Q: What is the target, and where does the binder sit on it?

A: It is a thioesterase from Actinomycetes, possibly a single domain of it. The binder, an antibody Fv, covers a helix and the neighbouring strands and loops. Every structure and outcome here is computed, and none is measured.

Q: The target sequence is: MRHIYHCPLRWSDMDAYGHVNNAIFLRYLEEARIDFFSLRGKESKQGSVVARHEIDYRRQLAHRPTPVTIELWVTEVKAASFTVSYEVKDADVIYVQASTVVVLFDFETQRPRRVTAEEREFLLKYRDDAAEEAVAA

The starting antibody is: VH: EVQLVQSGAEVKKPGASVKVSCKASGYTFTGYWMHWVRQAPGQGLEWIGGIFPKSGTTIYRRKFQGRVTMTADTSTSTVYMELSSLRSEDTAVYYCARQDYTSLDYWGQGTLVTVSS VL: DVQVTQSPSSLSASVGDRVTITCRSSQSLTDPLGIDELSWYLHKPGKAPQLLIYEGSNRASGVPDRFSGSGSGTDFTLTISSLQPEDFATYYCMQSDWFTFTFGQGTKVEIK

Predicted starting complex, target first:
């Protein structure tokens, strides 16, 4: 399934022409990841770091009082990392398409660590079923 | 010592269902994914799917989606695989295997399922 | 879809020979930290499969030193440095990228 985050648009996020600054989209994606990880609740000492972003700017997003939708799903799980994909959108418009490679990290040892069985189970729930069905056919 | 002990051989007719069990011991059952792999006569190993016993979350190979159901009973440390609408090509030895990180480190002894008219 | 292809499909060898089996993946199996998501298994008729090598090159517990794994990315090799009578078996590589597993088609090792 896809995780849904309703991201507030703050006036201070805008450029001089009233559109979200391109760099600010990275902060919106981070907010979506933080919201996504909060579903785990009790993983207090488990951490992660970002290794890579890919971001495609499809359309400008104008300021408005209502939030934009960010859909987030998992597209790959590896031994010590996973990839999330995003769409920043409204019903009929995609503003941004992106992906993030996340490396699992143990802050007590200050070292990368492997994805646990429980983390793998959590990440599997957020696989995009529509994309999987199309590939498997 | 980790052990996976499977139920005995089964003979079924086409169109029937079969349910194979895999009882785990020697480790924390709920902490590891359990997978099912089969080998048909003259064929290689084929992954069917897996289950995380703590949550009951499953993943199935697309080929088996809609015909396979995996369940776990944490009170008995047992995983089950049920395969429905059996065909002659489902004749195989079925193995359960525990996942440790990215590999299958312990395997059951196998269960022969024969589908014949 | 990640596909893995083993070579050769079968081979015959004598006790004491060095045996090399290859596994090629359609996509890189190496993660951003250099961990290879490729494992090797031994399978004899009537017995359960046995894990030999995990993460490309690490021997599983109790596996003799004559077994070694090497390679990275898309190309991986299992080597048996001195073949023993108990090594007569079929060998499989397995990839574990994504949420799924894929086995190679197998390599049957026969002793002359």
């Amino acid at each position: 399934m896809r995780h849904i985050y309703h991201c507030p648009l703050r006036w201070s996020d805008m450029d001089a022409y009233g559109h979200v600054n391109n760099a600010i989209f990275l902060r919106y994606l981070e907010e979506a990841r933080i919201d996504f990880f909060s579903l785990r609740g009790k993983e207090s000492k488990q951490g992660s770091v970002v290794a890579r972003h890919e971001i495609d700017y499809r359309r400008q997003l104008a300021h408005r009082p209502t939030p934009v939708t960010i859909e987030l799903w998992v597209t790959e799980v590896k031994a010590a990392s996973f990839t999330v994909s995003y769409e920043v959108k409204d019903a009929d418009v995609i503003y941004v398409q992106a992906s993030t490679v996340v490396v699992l990290f143990d802050f007590e040892t200050q070292r990368p660590r492997r994805v646990t069985a429980e983390e793998r189970e959590f990440l599997l729930k957020y696989r995009d079923d529509a994309a999987e069905e199309a590939v498997a056919a | 010592e980790v052990q996976l002990v499977q139920s005995g051989a089964e003979v079924k007719k086409p169109g029937a269902s079969v349910k194979v069990s895999c009882k785990a011991s020697g480790y924390t059952f709920t902490g590891y994914w359990m997978h099912w792999v089969r080998q048909a006569p003259g064929q290689g190993l084929e992954w069917i799917g897996g289950i995380f016993p703590k949550s009951g979350t499953t993943i199935y190979r697309r080929k088996f989606q809609g015909r396979v159901t995996m369940t776990a009973d944490t009170s008995t440390s047992t995983v089950y695989m049920e395969l429905s609408s059996l065909r002659s090509e489902d004749t195989a030895v079925y193995y359960c295997a525990r996942q440790d990180y990215t590999s299958l480190d312990y395997w059951g002894q196998g269960t022969l399922v024969t589908v014949s008219s | 879809d990640v596909q893995v292809t083993q070579s050769p499909s079968s081979l015959s060898a004598s006790v004491g020979d060095r045996v090399t089996i290859t596994c090629r993946s359609s996509q890189s199996l190496t993660d951003p930290l250099g961990i290879d998501e490729l494992s090797w298994y031994l399978h004899k008729p009537g017995k359960a499969p046995q894990l030999l090598i995990y993460e490309g090159s690490n021997r599983a517990s109790g596996v003799p030193d004559r077994f070694s794994g090497s390679g990275s990315g898309t190309d991986f090799t299992l080597t048996i440095s001195s073949l023993q009578p108990e090594d007569f078996a079929t060998y499989y590589c397995m990839q574990s990228d994504w949420f799924t597993f894929t086995f190679g088609q197998g390599t049957k090792v026969e002793i002359k």

Numbering runs sequentially along each chain. Does the variant with leucine in place of heavy-chain Phe52 bind more tightly than the start?

A: No, predicted binding is weaker, so the start remains the current lead. In CDR-H2, the phenylalanine lies against Ala117, Glu118 and Glu121 of the target helix. Leucine cannot be placed reliably, so the idea that this surface prefers a broad, flat ring is only an inference.

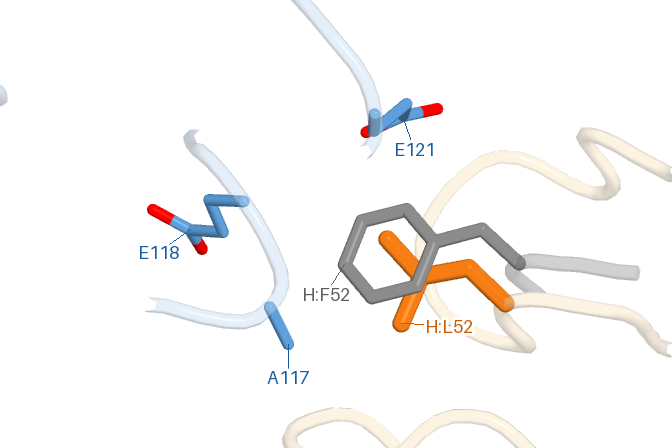
Leucine in place of heavy-chain Phe52, with the old side chain gray, the new one orange, and target Ala117, Glu118 and Glu121 blue. Dashes in these pictures mark polar contacts in a single prediction; a bond that most other predictions lack is treated as absent in the text.

Q: What does valine in place of light-chain Pro32 do to affinity?

A: It raises predicted affinity, and this variant becomes the current lead. The CDR-L1 proline touches target Ser81, whereas valine meets target Ala51 and Val101. That nonpolar pairing plausibly outweighs the contact that light-chain Leu33 loses with target Ala80.

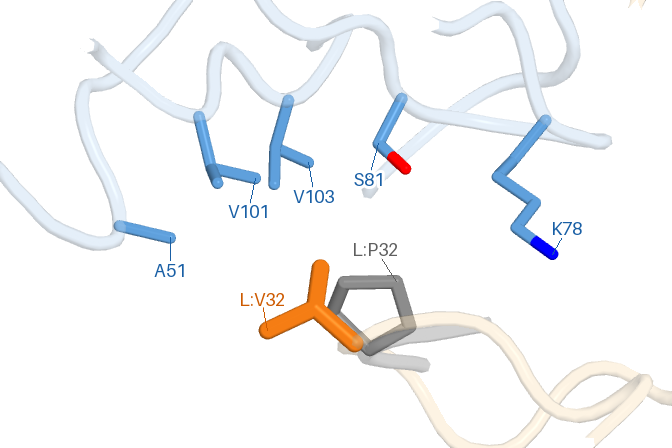
Valine in place of light-chain Pro32, near target Ala51, Ser81 and Val101.

Q: Does tyrosine in place of light-chain Asp31 make the antibody bind better?

A: No, it is predicted to bind far worse, and the swap is dropped. This CDR-L1 aspartate rests against target Lys78 and hydrogen-bonds to the backbone of target Ala80. The tyrosine variant has no dependable modelled arrangement, though a bulky neutral ring seems a poor substitute for a small acid beside a lysine.

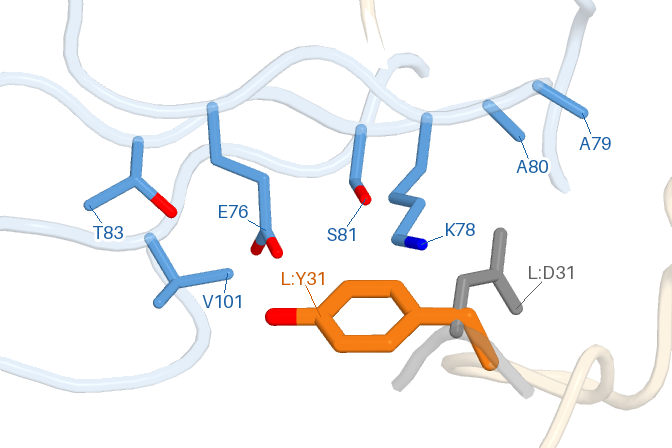
Tyrosine in place of light-chain Asp31, near target Lys78, Ala79 and Ala80.

Q: Does asparagine in place of light-chain Trp98 push affinity up or down?

A: Up, by prediction, so it joins light-chain Val32 in the current lead. The CDR-L3 tryptophan lies along the target strand at Thr75, Glu76 and Val77. With asparagine, this position's backbone hydrogen-bonds to the backbone of target Val77 and to target Arg127, while light-chain Asp97 gains contact with target Lys78. A smaller residue may let the loop settle against the strand.

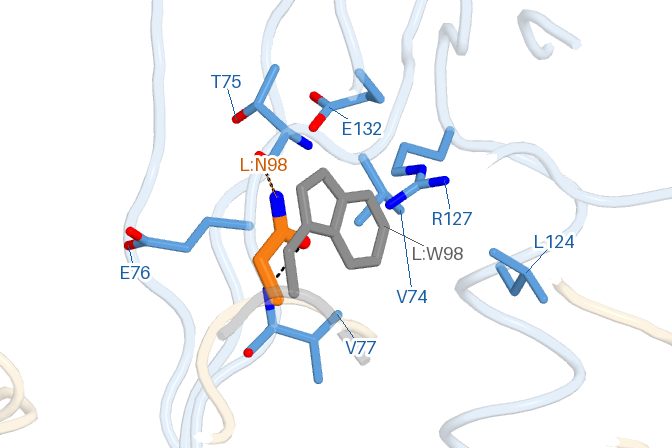
Asparagine in place of light-chain Trp98, near target Thr75, Glu76, Val77 and Arg127.

Q: What is the expected outcome of leucine in place of light-chain Asp31?

A: Probably diminished binding, so aspartate stays. Leucine finds no lasting hold on the target: the Lys78 contact and Ala80 hydrogen bond disappear, and light-chain Asp97 also leaves that lysine. Since leucine is broadly similar in shape to aspartate, the missing polar group is a likely cause.

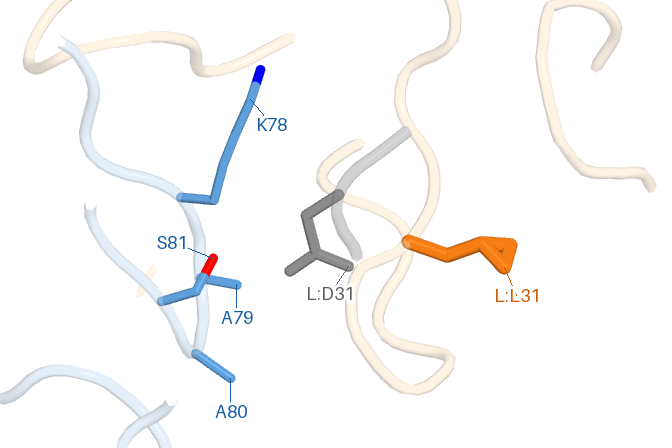
Leucine in place of light-chain Asp31, near target Lys78, Ala80 and Ser81.

Q: With glutamate in place of light-chain Ile35, is binding tighter than in the current lead?

A: No, it is modelled as weaker, and the lead stands. Isoleucine, in CDR-L1, sits against target Ala79. Glutamate only grazes target Ala79 and Arg114, forming no salt bridge, and light-chain Val32 loses target Ala51. The swap appears to give up a nonpolar contact for little in return.

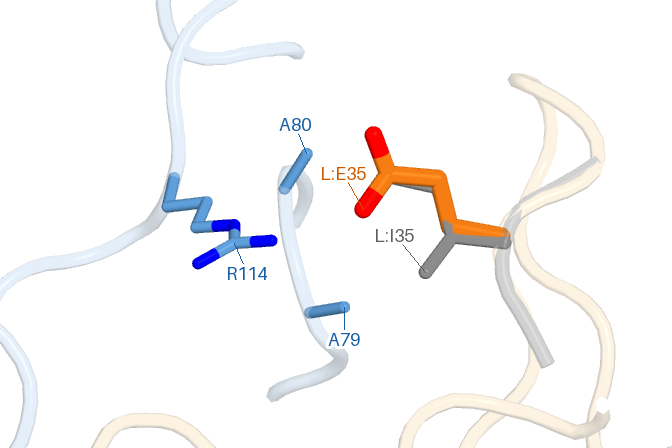
Glutamate in place of light-chain Ile35, near target Ala79, Ala80 and Arg114.

Q: What does arginine in place of heavy-chain Phe52 do to affinity?

A: It lowers computed affinity, so phenylalanine is kept. Arginine still touches target Glu118 and Glu121 and adds a salt bridge to the latter, but loses target Ala117. Elsewhere, light-chain Asn98 gains target Glu76 and light-chain Asp97 loses target Lys78. Together with the leucine result, this suggests that the ring's fit matters more than a matching charge.

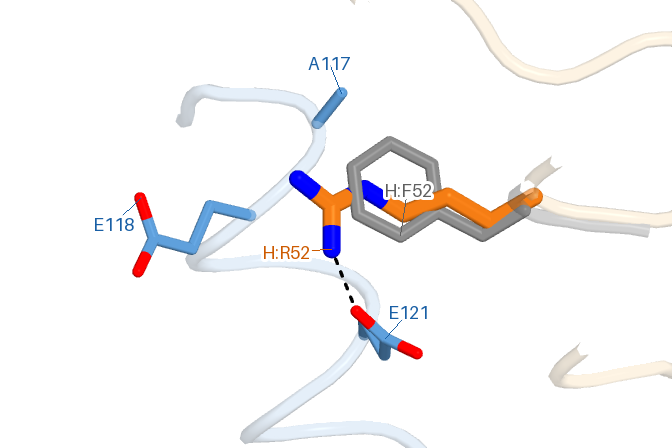
Arginine in place of heavy-chain Phe52, near target Ala117, Glu118 and Glu121.

Q: Does tryptophan in place of light-chain Glu37 improve binding?

A: No, predicted binding is far worse, and the lead is unchanged. This CDR-L1 glutamate contacts target Lys78 and Ala79 and hydrogen-bonds to the alanine's backbone. Tryptophan may be too large to sit beside that loop, but there is no trustworthy structure of the variant to confirm it.

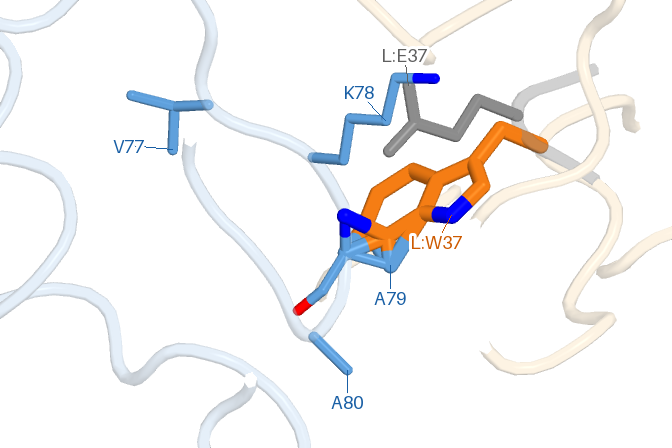
Tryptophan in place of light-chain Glu37, near target Lys78 and Ala79.

Q: Which way does arginine in place of heavy-chain Thr57 move affinity?

A: Neither way, it seems from the prediction, so threonine stays. The CDR-H2 threonine touches and hydrogen-bonds to target Glu121. Arginine makes a salt bridge there and reaches target Leu124 and Lys125, while heavy-chain Ser55 and light-chain Asn98 also gain contact. Repulsion from the positive lysine may cancel those gains.

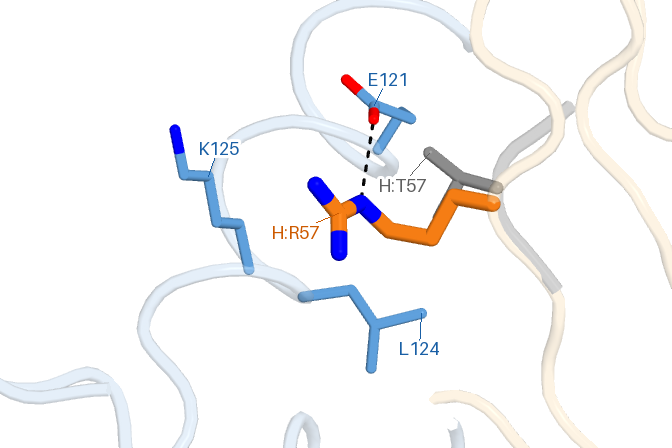
Arginine in place of heavy-chain Thr57, near target Glu121, Leu124 and Lys125.

Q: What should I expect from valine in place of heavy-chain Ile59?

A: Binding is expected to be about unchanged, and the swap is not carried forward. The CDR-H2 isoleucine meets target Leu124 and Ala134, while the shorter valine just brushes target Leu124 and Arg127. Light-chain contacts shift too, with both gains and losses. Close packing at this position seems to contribute little.

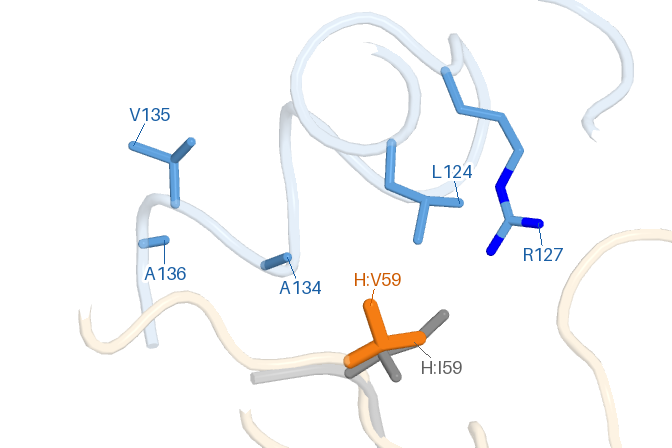
Valine in place of heavy-chain Ile59, near target Leu124, Arg127 and Ala134.

Q: Does the variant with glutamate in place of light-chain Leu33 bind more tightly than the current lead?

A: No, predicted binding is essentially unchanged, and leucine remains. Either residue at this CDR-L1 position leans on target Val103 and Pro112. Glutamate's carbon stem may supply the contact while its charge stays in water.

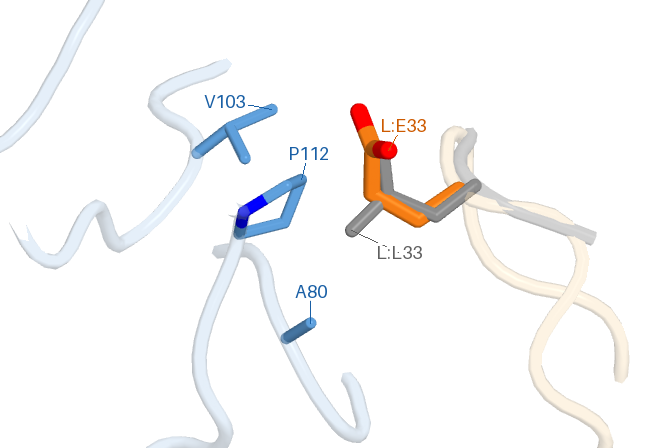
Glutamate in place of light-chain Leu33, near target Val103 and Pro112.

Q: Now that the lead carries light-chain Asn98, what does tyrosine in place of light-chain Asp31 do to affinity?

A: It lowers predicted affinity sharply, so aspartate is retained. Tyrosine reaches target Val101 but gives up target Lys78 and the hydrogen bond to target Ala80. Light-chain Val32 also loses target Ala51, and light-chain Asp97 loses target Lys78. The aspartate may therefore help position the surrounding loops.

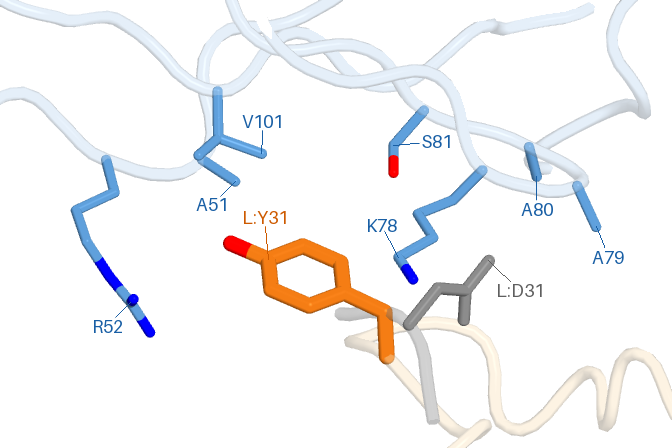
Tyrosine in place of light-chain Asp31, near target Ala51, Lys78, Ala80 and Val101.

Q: Does lysine in place of light-chain Ile35 make binding better?

A: No, it is computed to bind worse, and isoleucine stays. Lysine keeps the contact with target Ala79 but brings a positive charge close to target Arg114. Repulsion may contribute, although glutamate also loses here, so the broader preference seems to be for an uncharged, nonpolar side chain.

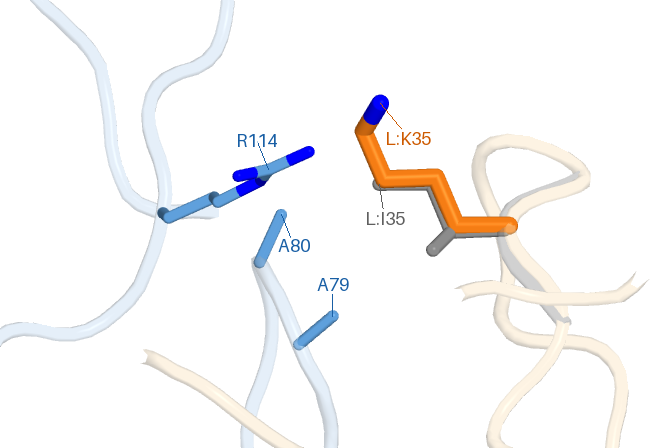
Lysine in place of light-chain Ile35, near target Ala79 and Arg114.

Q: Does serine in place of light-chain Glu37 send affinity up or down?

A: Up, in the prediction, making this variant the current lead. Serine only skims target Lys78 and Ala79 and lacks glutamate's hydrogen bond, so its own contacts do not explain the gain. Nearby, light-chain Asn98 gains contact with target Glu76, and light-chain Asp97 no longer sits close to that like charge. A small residue may let the interface settle, which would also fit tryptophan's poor showing.

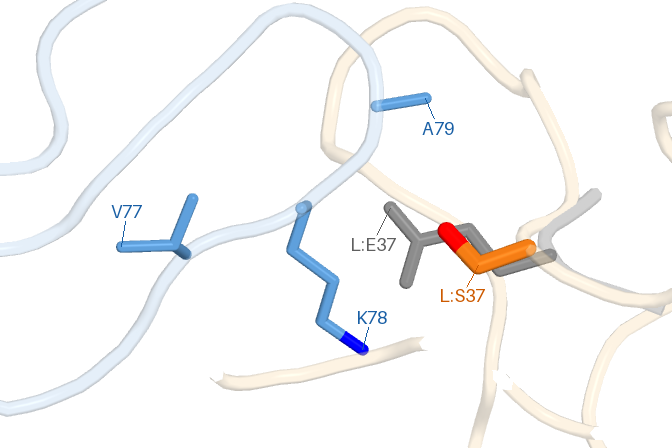
Serine in place of light-chain Glu37, near target Val77, Lys78 and Ala79.

Q: Which design ranks best overall?

A: The one with three light-chain swaps: valine in place of Pro32, serine in place of Glu37 and asparagine in place of Trp98. It is predicted to bind far better than the start, and its interface is modelled with confidence.

Its sequence is: VH: EVQLVQSGAEVKKPGASVKVSCKASGYTFTGYWMHWVRQAPGQGLEWIGGIFPKSGTTIYRRKFQGRVTMTADTSTSTVYMELSSLRSEDTAVYYCARQDYTSLDYWGQGTLVTVSS VL: DVQVTQSPSSLSASVGDRVTITCRSSQSLTDVLGIDSLSWYLHKPGKAPQLLIYEGSNRASGVPDRFSGSGSGTDFTLTISSLQPEDFATYYCMQSDNFTFTFGQGTKVEIK

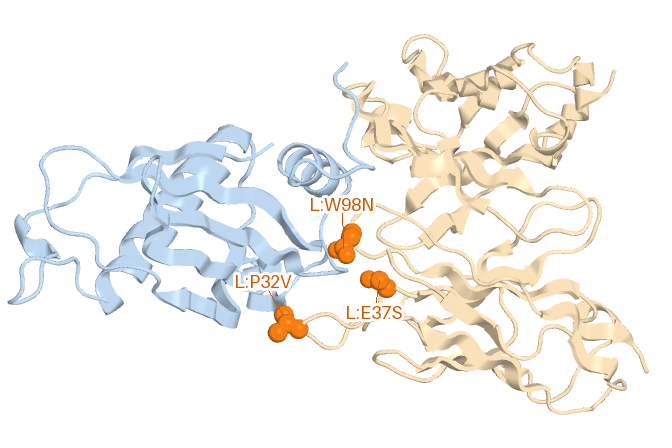
The whole final complex, with the target pale blue, the binder pale orange and the side chains that differ from the start as orange spheres.

Q: What does this target want from a binder?

A: Along the target helix, the predictions favor an aromatic ring at heavy-chain position 52. Heavy-chain Trp33 and light-chain Phe99 also cover that helix, heavy-chain Ser55 hydrogen-bonds to target Glu121, and light-chain Glu55 pairs with target Arg114, though no variant tests these residues.

Around the target loop from Lys78 to Ala80 and its adjoining strands, they favor compact light-chain residues: a hydrogen-bonding aspartate at 31, nonpolar valine at 32 and isoleucine at 35, a small serine at 37, and asparagine at 98 pairing with the backbone of target Val77.

Heavy-chain positions 57 and 59 and light-chain position 33 tolerate the swaps tried, without benefit. The predictions argue against replacing light-chain Asp31 or heavy-chain Phe52, putting either charge at light-chain position 35, or adding bulk at light-chain position 37. An extra salt bridge to target Glu121 is not enough to improve predicted binding.